Mutating a minibinder against a UPF0102 protein

The target is UPF0102 protein SAMN02745196_00321: MKCFNKSIGSYGEDLAENYLRNLGYIILDKNFRCNLGEIDLVCKYKDIICFIEVKSRFSNNFGYPCESIGIAKQNQLIRLSKYYITKFNLRNFNCRFDALEVSFDMNYSTPIINFIQDAFRLY

The starting binder has 89 residues: LLLEKKLGEKIFKELEKKSKAYAEKEDLTGGFKTAEFKKAGEKLAKELTPEQKKEVMQDAKDHKDKDEFAFMVIMTLMLSVLHVNMEQQ

Predicted starting complex, target first:
Amino acid sequence: MKCFNKSIGSYGEDLAENYLRNLGYIILDKNFRCNLGEIDLVCKYKDIICFIEVKSRFSNNFGYPCESIGIAKQNQLIRLSKYYITKFNLRNFNCRFDALEVSFDMNYSTPIINFIQDAFRLY
Amino acid sequence: LLLEKKLGEKIFKELEKKSKAYAEKEDLTGGFKTAEFKKAGEKLAKELTPEQKKEVMQDAKDHKDKDEFAFMVIMTLMLSVLHVNMEQQ
């Protein structure tokens, strides 16, 4: 079970990466990790650095909950984004936090992607 | 299991064994892209009707908490079907 969930997540991230490239996004990092946590994708689109959380799921056929980005994860992503921007000298760019959902629904022949730009905002 | 009937017992058991080996290695690329799984996925993508896909997903649900490796091989095969469909687009 645990290894299968990792395989779904990894495949979902590969699909997300291809989807974003087809939209003109430049992939800066995949699975960026540090002591503060992990960012699934870091992308550049025009003058915006996008920090993207990728969620992969089957259509609730297996009882896995459908999750929004919770407050704790939002705070983690904010801290990670500040660390990332400092580390790579990206202070001149605007930032955006996005969510990308990959749904594996057997009623459709291919996975369904729902890309949510500005999934949450800094205050 | 419907997928066992479609693929044959020998092939299904062999894929179950490989799925177990991938799980032990924590292979993040997943077994579903390997030649054996892709071959099975190609066959299933052509042969499964929508009604049979529903039966497959019910088989997976019924085994989710009872037989981890049967569940894993079913789900890995269905990922292979989706992957094959994606490549054909």

The site is largely hydrophobic. The binder's sixth helix lies across target Phe4, Phe58, Phe104 and Met106, with its fifth helix alongside, while its third meets the target helix carrying Tyr11 and Asp14. All structures here are modeled, and the effects on binding are estimates that no experiment has tested.

We begin with Thr29Ser/Lys53Ile/Phe69Asp. Lys53, in helix five, grazes target Met106, and the other two make no lasting contact. The candidate is predicted to bind better and becomes the current lead. Ile53 now rests against Met106, and binder Met72 picks up target Phe4. Isoleucine plausibly suits methionine better than charged lysine does, though all three mutations share the credit.

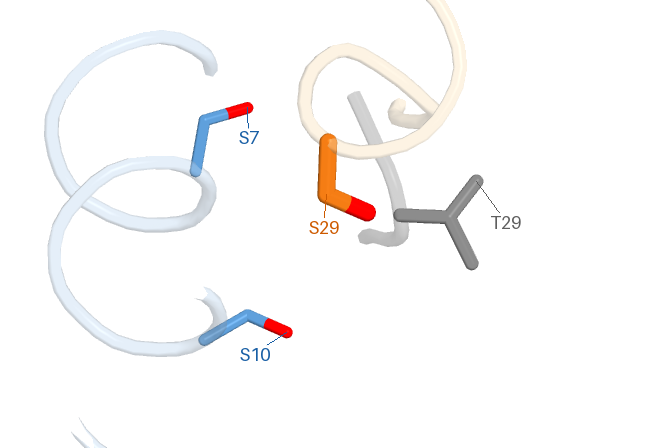
Thr29Ser near target Ser7 and Ser10, with the old side chain gray, the new one orange and target residues blue. Each close-up shows one of several predicted models, with close polar atoms joined by dashes; the text goes by what most predictions agree on, which may be fewer bonds.

Next comes Phe32Val/Lys61Leu/Lys64Gln. Phe32 lies against target Tyr11, Lys61 brushes target Asn61 and Phe62, and Lys64 contacts target Met1 and Phe62. Predicted affinity is far lower, and no reliable bound arrangement emerges. Losing the ring beside Tyr11 may contribute.

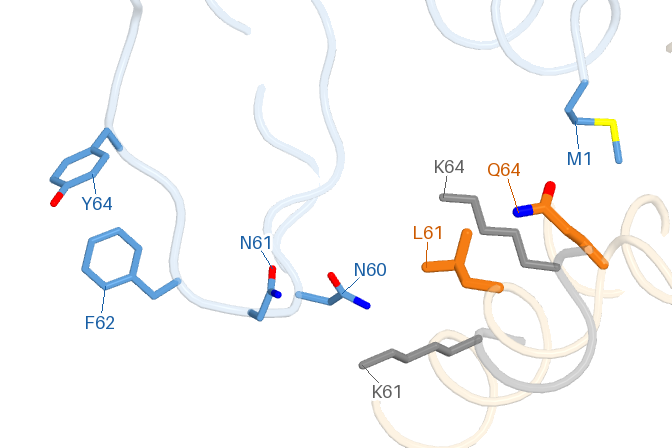
Lys64Gln and Lys61Leu near target Met1, Asn61 and Phe62.

Glu16Met/Gly31Leu changes positions in helices two and three, neither in steady contact with the target. This candidate is predicted to bind far better, and both mutations stay. The new residues make no steady contact either, but the interface shifts. Binder Glu26 trades its salt bridge to target Lys6 for packing and gains a backbone hydrogen bond with target Ser10, while binder Leu28 reaches target Ile8. Replacing flexible glycine might firm up helix three.

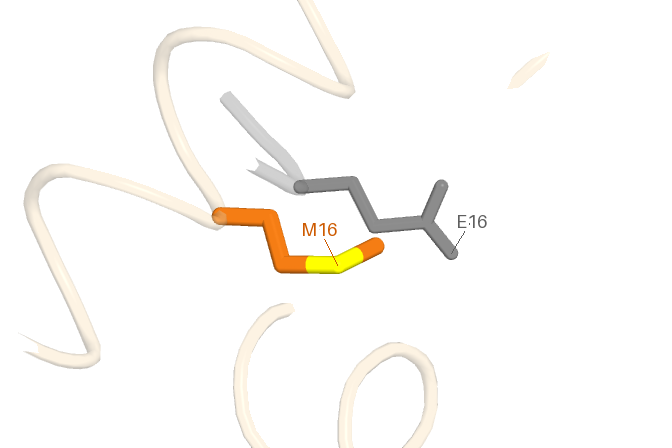
Glu16Met, with no target residue close enough to draw.

Leu15Ala/Val73Ala trims two binder side chains outside the interface, in helices two and six. Predicted affinity is higher, so the pair joins the current lead. Neither alanine engages the target, and the contacts leave the gain unexplained.

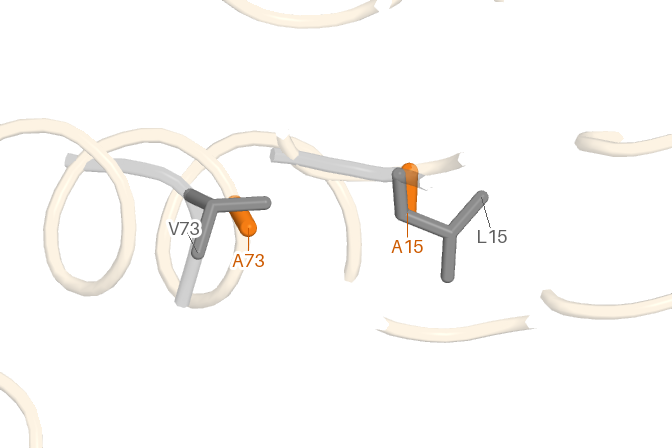
Leu15Ala and Val73Ala, with no target residue within drawing range.

Ala23Trp/Ile53Phe puts rings where Ala23 touches target Phe4 and Ile53 touches target Met106. It is predicted to destabilize the complex greatly. Both contacts persist and Trp23 adds target Cys3, but binder Phe71 loses Phe4. The bulkier residues may disturb the surrounding fit.

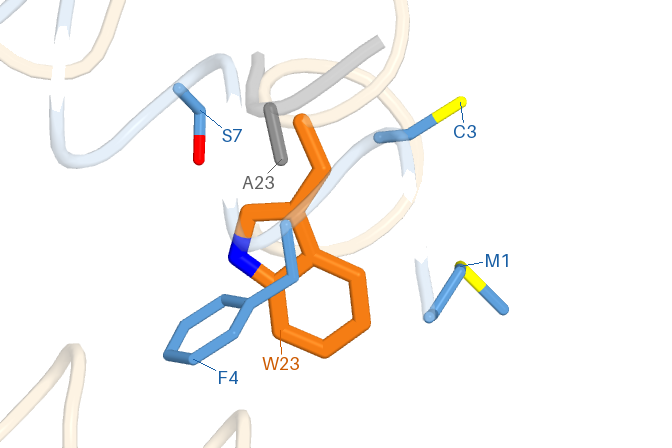
Ala23Trp beside target Cys3, Phe4 and Ser7.

In Lys64Val/Leu82Thr, the lysine only skims target Met1, while the leucine, in helix six, nestles among target Phe104, Met106, Ser109, Thr110 and Pro111. The candidate is predicted to bind far worse. Val64 settles against Met1, but Thr82 retains only Pro111, probably because threonine is too short and polar for this pocket.

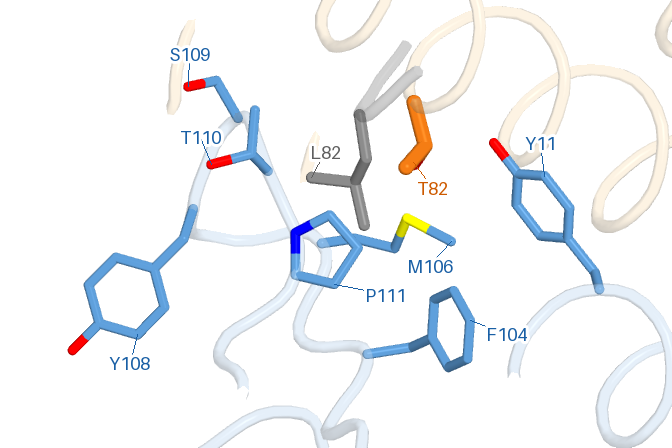
Leu82Thr among target Phe104, Met106, Thr110 and Pro111.

Leu28Lys/Leu82Ile changes that same pocket leucine, along with Leu28, which covers target Ser7, Ile8 and Tyr11. Predicted affinity is much lower, with no dependable placement of the binder. Burying a charge at 28 could be costly, and isoleucine, branching nearer the backbone, may fit poorly at 82.

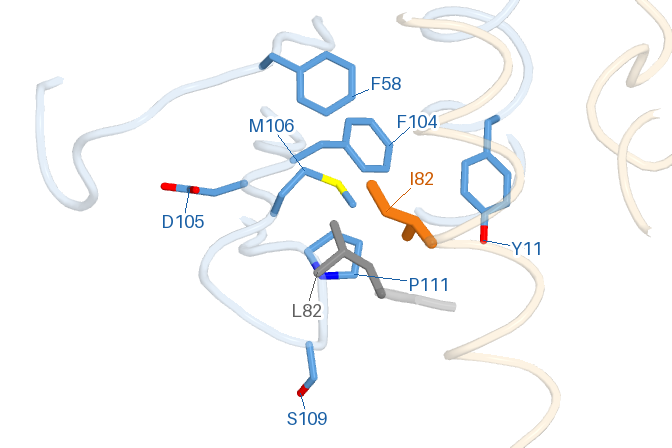
Leu82Ile with target Phe104, Met106 and Pro111.

Phe32Leu/His83Tyr alters two partners of target Tyr11: Phe32 leans on it and His83 hydrogen-bonds to it. The pair is predicted to destabilize the complex severely. Leu32 keeps its contact, but Tyr83 loses the bond and hardly reaches Tyr11. Hydrogen bonds to target Ser10 and Asp14 also disappear, suggesting a poorer fit along that helix.

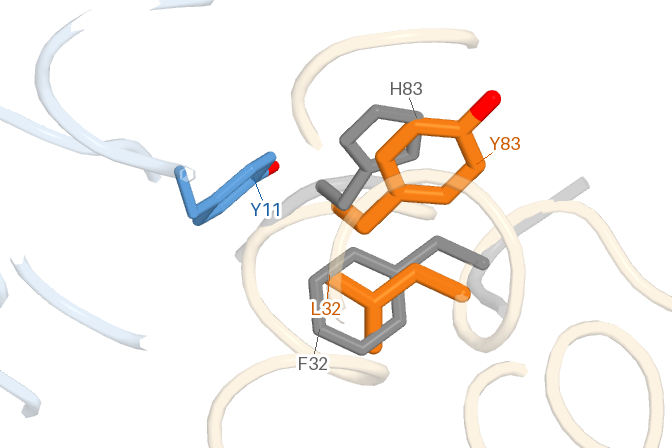
Phe32Leu and His83Tyr around target Tyr11.

Now consider Met57Tyr/Lys61Leu in helix five. Met57 touches target Met106, while Lys61 has no steady partner in the current lead. This candidate is predicted to bind much worse. Tyr57 keeps Met106 and adds target Asn60, so the contacts offer no clear cause.

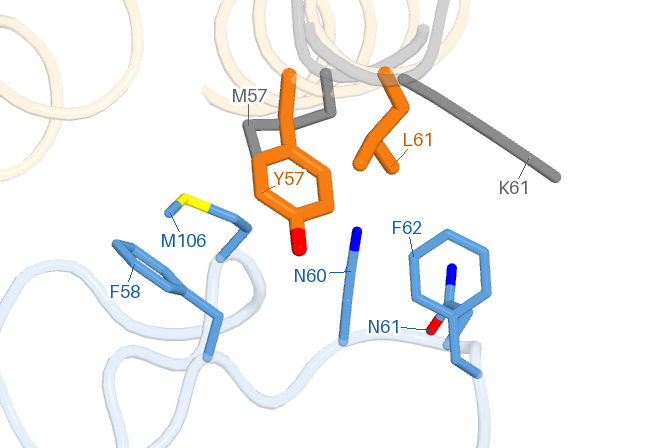
Met57Tyr and Lys61Leu near target Asn60, Phe62 and Met106.

Ala23Tyr/Phe71Met replaces two residues that touch target Phe4, with Phe71 also meeting target Met1. Predicted affinity is lower. Tyr23 spreads over target Cys3, Phe4 and Ser7, but Met71 holds only Met1. The lost aromatic pairing with Phe4 may outweigh the additions.

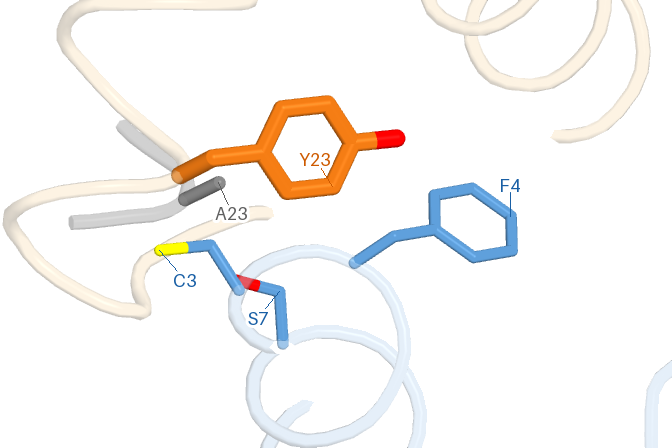
Ala23Tyr beside target Cys3, Phe4 and Ser7.

With Leu28Trp/Val81Ser we return to the leucine over target Ser7, Ile8 and Tyr11, and change a valine at the fringe of target Met106 and Ser109. The candidate is predicted to bind far worse, and its position on the target is uncertain. Tryptophan may be too large here, though the serine could also matter.

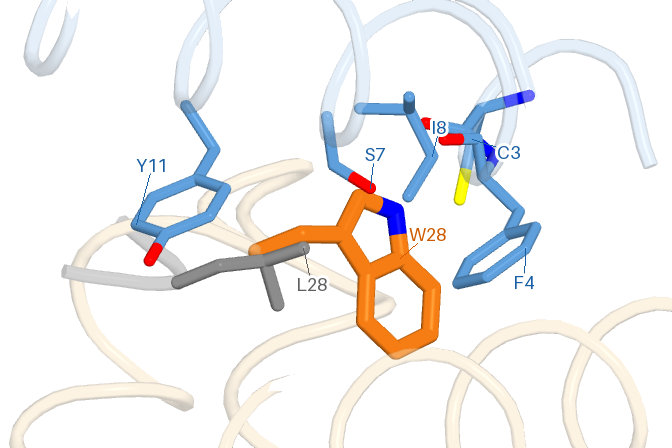
Leu28Trp, laid onto the earlier design's pose, near target Ser7, Ile8 and Tyr11.

In Ser29Leu/Thr76His, the serine hydrogen-bonds to target Asp14 and the threonine touches target Phe4. The mutations are predicted to destabilize the complex. His76 keeps Phe4 and bonds to target Ser7, while Leu29 lies against target Tyr11 and Asp14. Leucine cannot hydrogen-bond to that carboxylate, a likely cost, and binder Ala23 and Phe71 also lose Phe4.

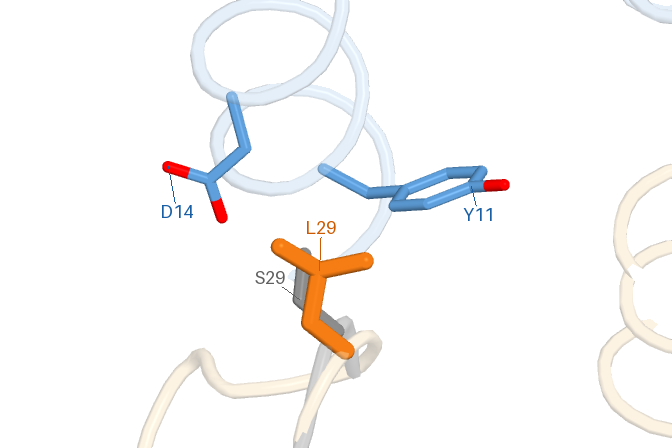
Ser29Leu next to target Tyr11 and Asp14.

Leu79Glu/Asn85Gly lies in helix six, where Leu79 sits on target Phe58 and Phe104, and Asn85 hydrogen-bonds to the backbone of target Ser109. Predicted affinity is far lower, and no convincing complex appears. A charge between aromatic rings is probably unfavorable, and glycine both removes the bonding side chain and tends to loosen helices.

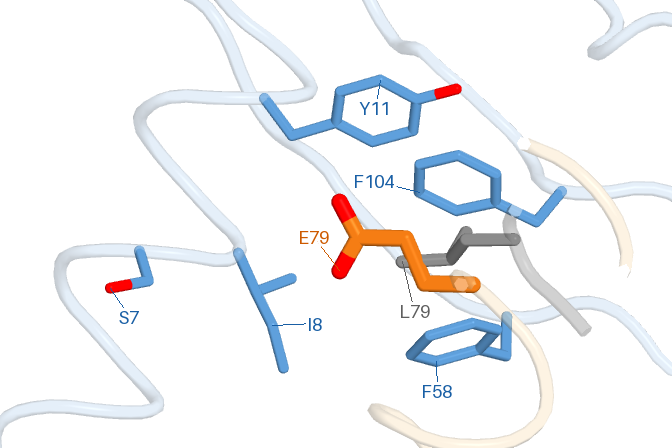
Leu79Glu among target Ile8, Phe58 and Phe104.

Of the residues changed in Ala35Pro/Thr76Ile/Ser80Ala, only Thr76 steadily touches the target, at Phe4. Predicted affinity is about the same, and the current lead stands. Ile76 preserves that contact, suggesting the hydroxyl is dispensable. Binder Ala23 and Phe71 lose Phe4 here too, so those losses need not be decisive.

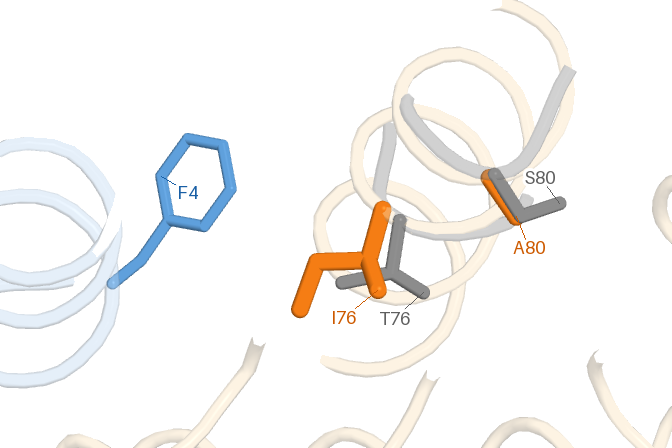
Thr76Ile and Ser80Ala with target Phe4.

Ile53Val/Leu79Tyr shortens the residue on target Met106 and enlarges the one on target Phe58 and Phe104. The candidate is predicted to bind much worse and cannot be placed with confidence. Like glutamate, tyrosine may bring unwelcome polarity to position 79, along with extra bulk.

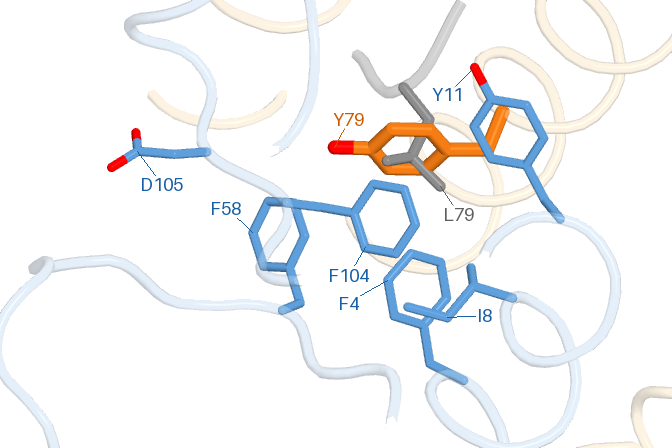
Leu79Tyr among target Phe4, Ile8, Phe58 and Phe104.

Lys64Arg/Glu68Asp/Thr76Ser makes three conservative swaps. Lys64 grazes target Met1, Glu68 rests on it, and Thr76 meets target Phe4. Predicted affinity is lower. Arg64 reaches target Phe62 and Asp68 keeps Met1, but Ser76 nearly lets go of Phe4, and binder Glu26 loses its bond to target Ser10. Threonine's missing methyl group may be part of the cost.

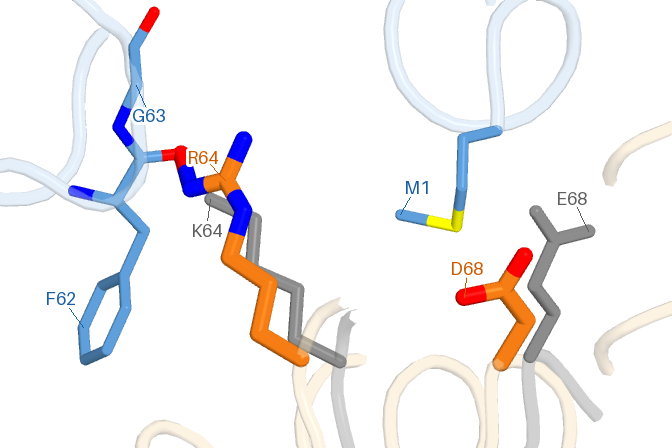
Glu68Asp and Lys64Arg near target Met1, Phe62 and Gly63.

Ser29Lys/Met57Tyr/Met86Gln changes the serine bonded to target Asp14, the methionine on target Met106, and the methionine against target Leu15, Thr110 and Pro111. It is predicted to destabilize the complex greatly, leaving no trustworthy bound model. Glutamine may be too polar for its patch, and Met57Tyr recurs from another poor candidate, but neither is tested alone.

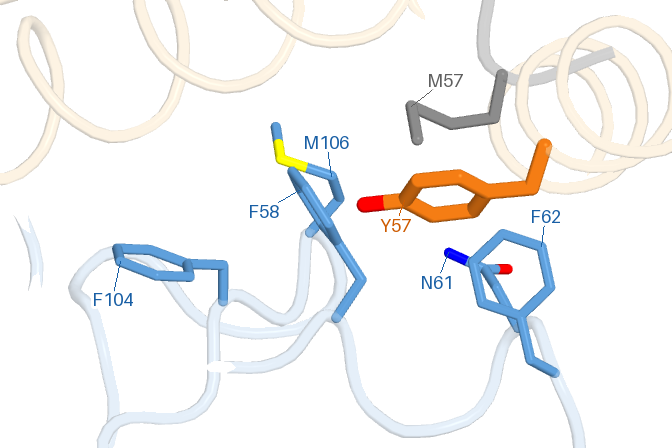
Met57Tyr near target Phe58, Phe62 and Met106.

The best design overall carries Leu15Ala/Glu16Met/Thr29Ser/Gly31Leu/Lys53Ile/Phe69Asp/Val73Ala. Its interface is modeled with confidence, and it is predicted to bind far better than the start.

Its sequence is: LLLEKKLGEKIFKEAMKKSKAYAEKEDLSGLFKTAEFKKAGEKLAKELTPEQIKEVMQDAKDHKDKDEDAFMAIMTLMLSVLHVNMEQQ

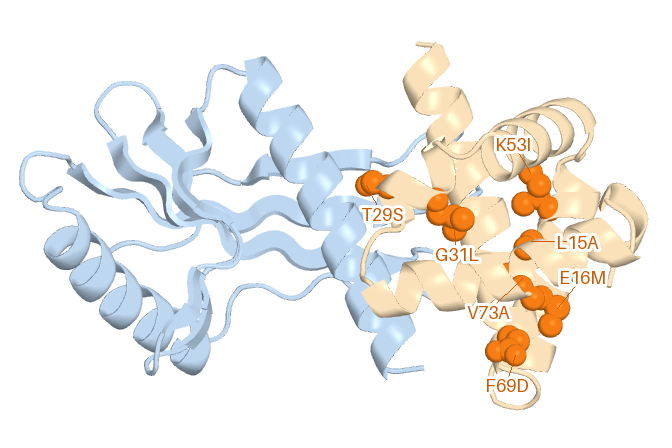
The whole final complex, target pale blue and binder pale orange, with side chains that differ from the start as orange spheres.

So what does this target want? The predictions favor a hydrophobic face on binder helix six: Phe71, Met72, Met75 and threonine or isoleucine at 76 around target Phe4, Leu79 on target Phe58 and Phe104, and Leu82 and Met86 by target Pro111. On the flanks, they favor binder Leu28 and Phe32 against target Tyr11, and binder Ile53 and Met57 against target Met106. Binder Glu26, Ser29, His83 and Asn85 supply hydrogen bonds with target Ser10, Asp14, Tyr11 and Ser109, respectively.

Since the mutations come in groups, the cautions are inferences. The predictions argue against charged or polar residues at binder positions 28, 79, 82 and 86, large rings at 23, 28, 53, 57 and 79, and giving up those hydrogen bonds. They favor keeping the closely fitted leucines and exploring positions outside the interface, where the largest predicted gain arises.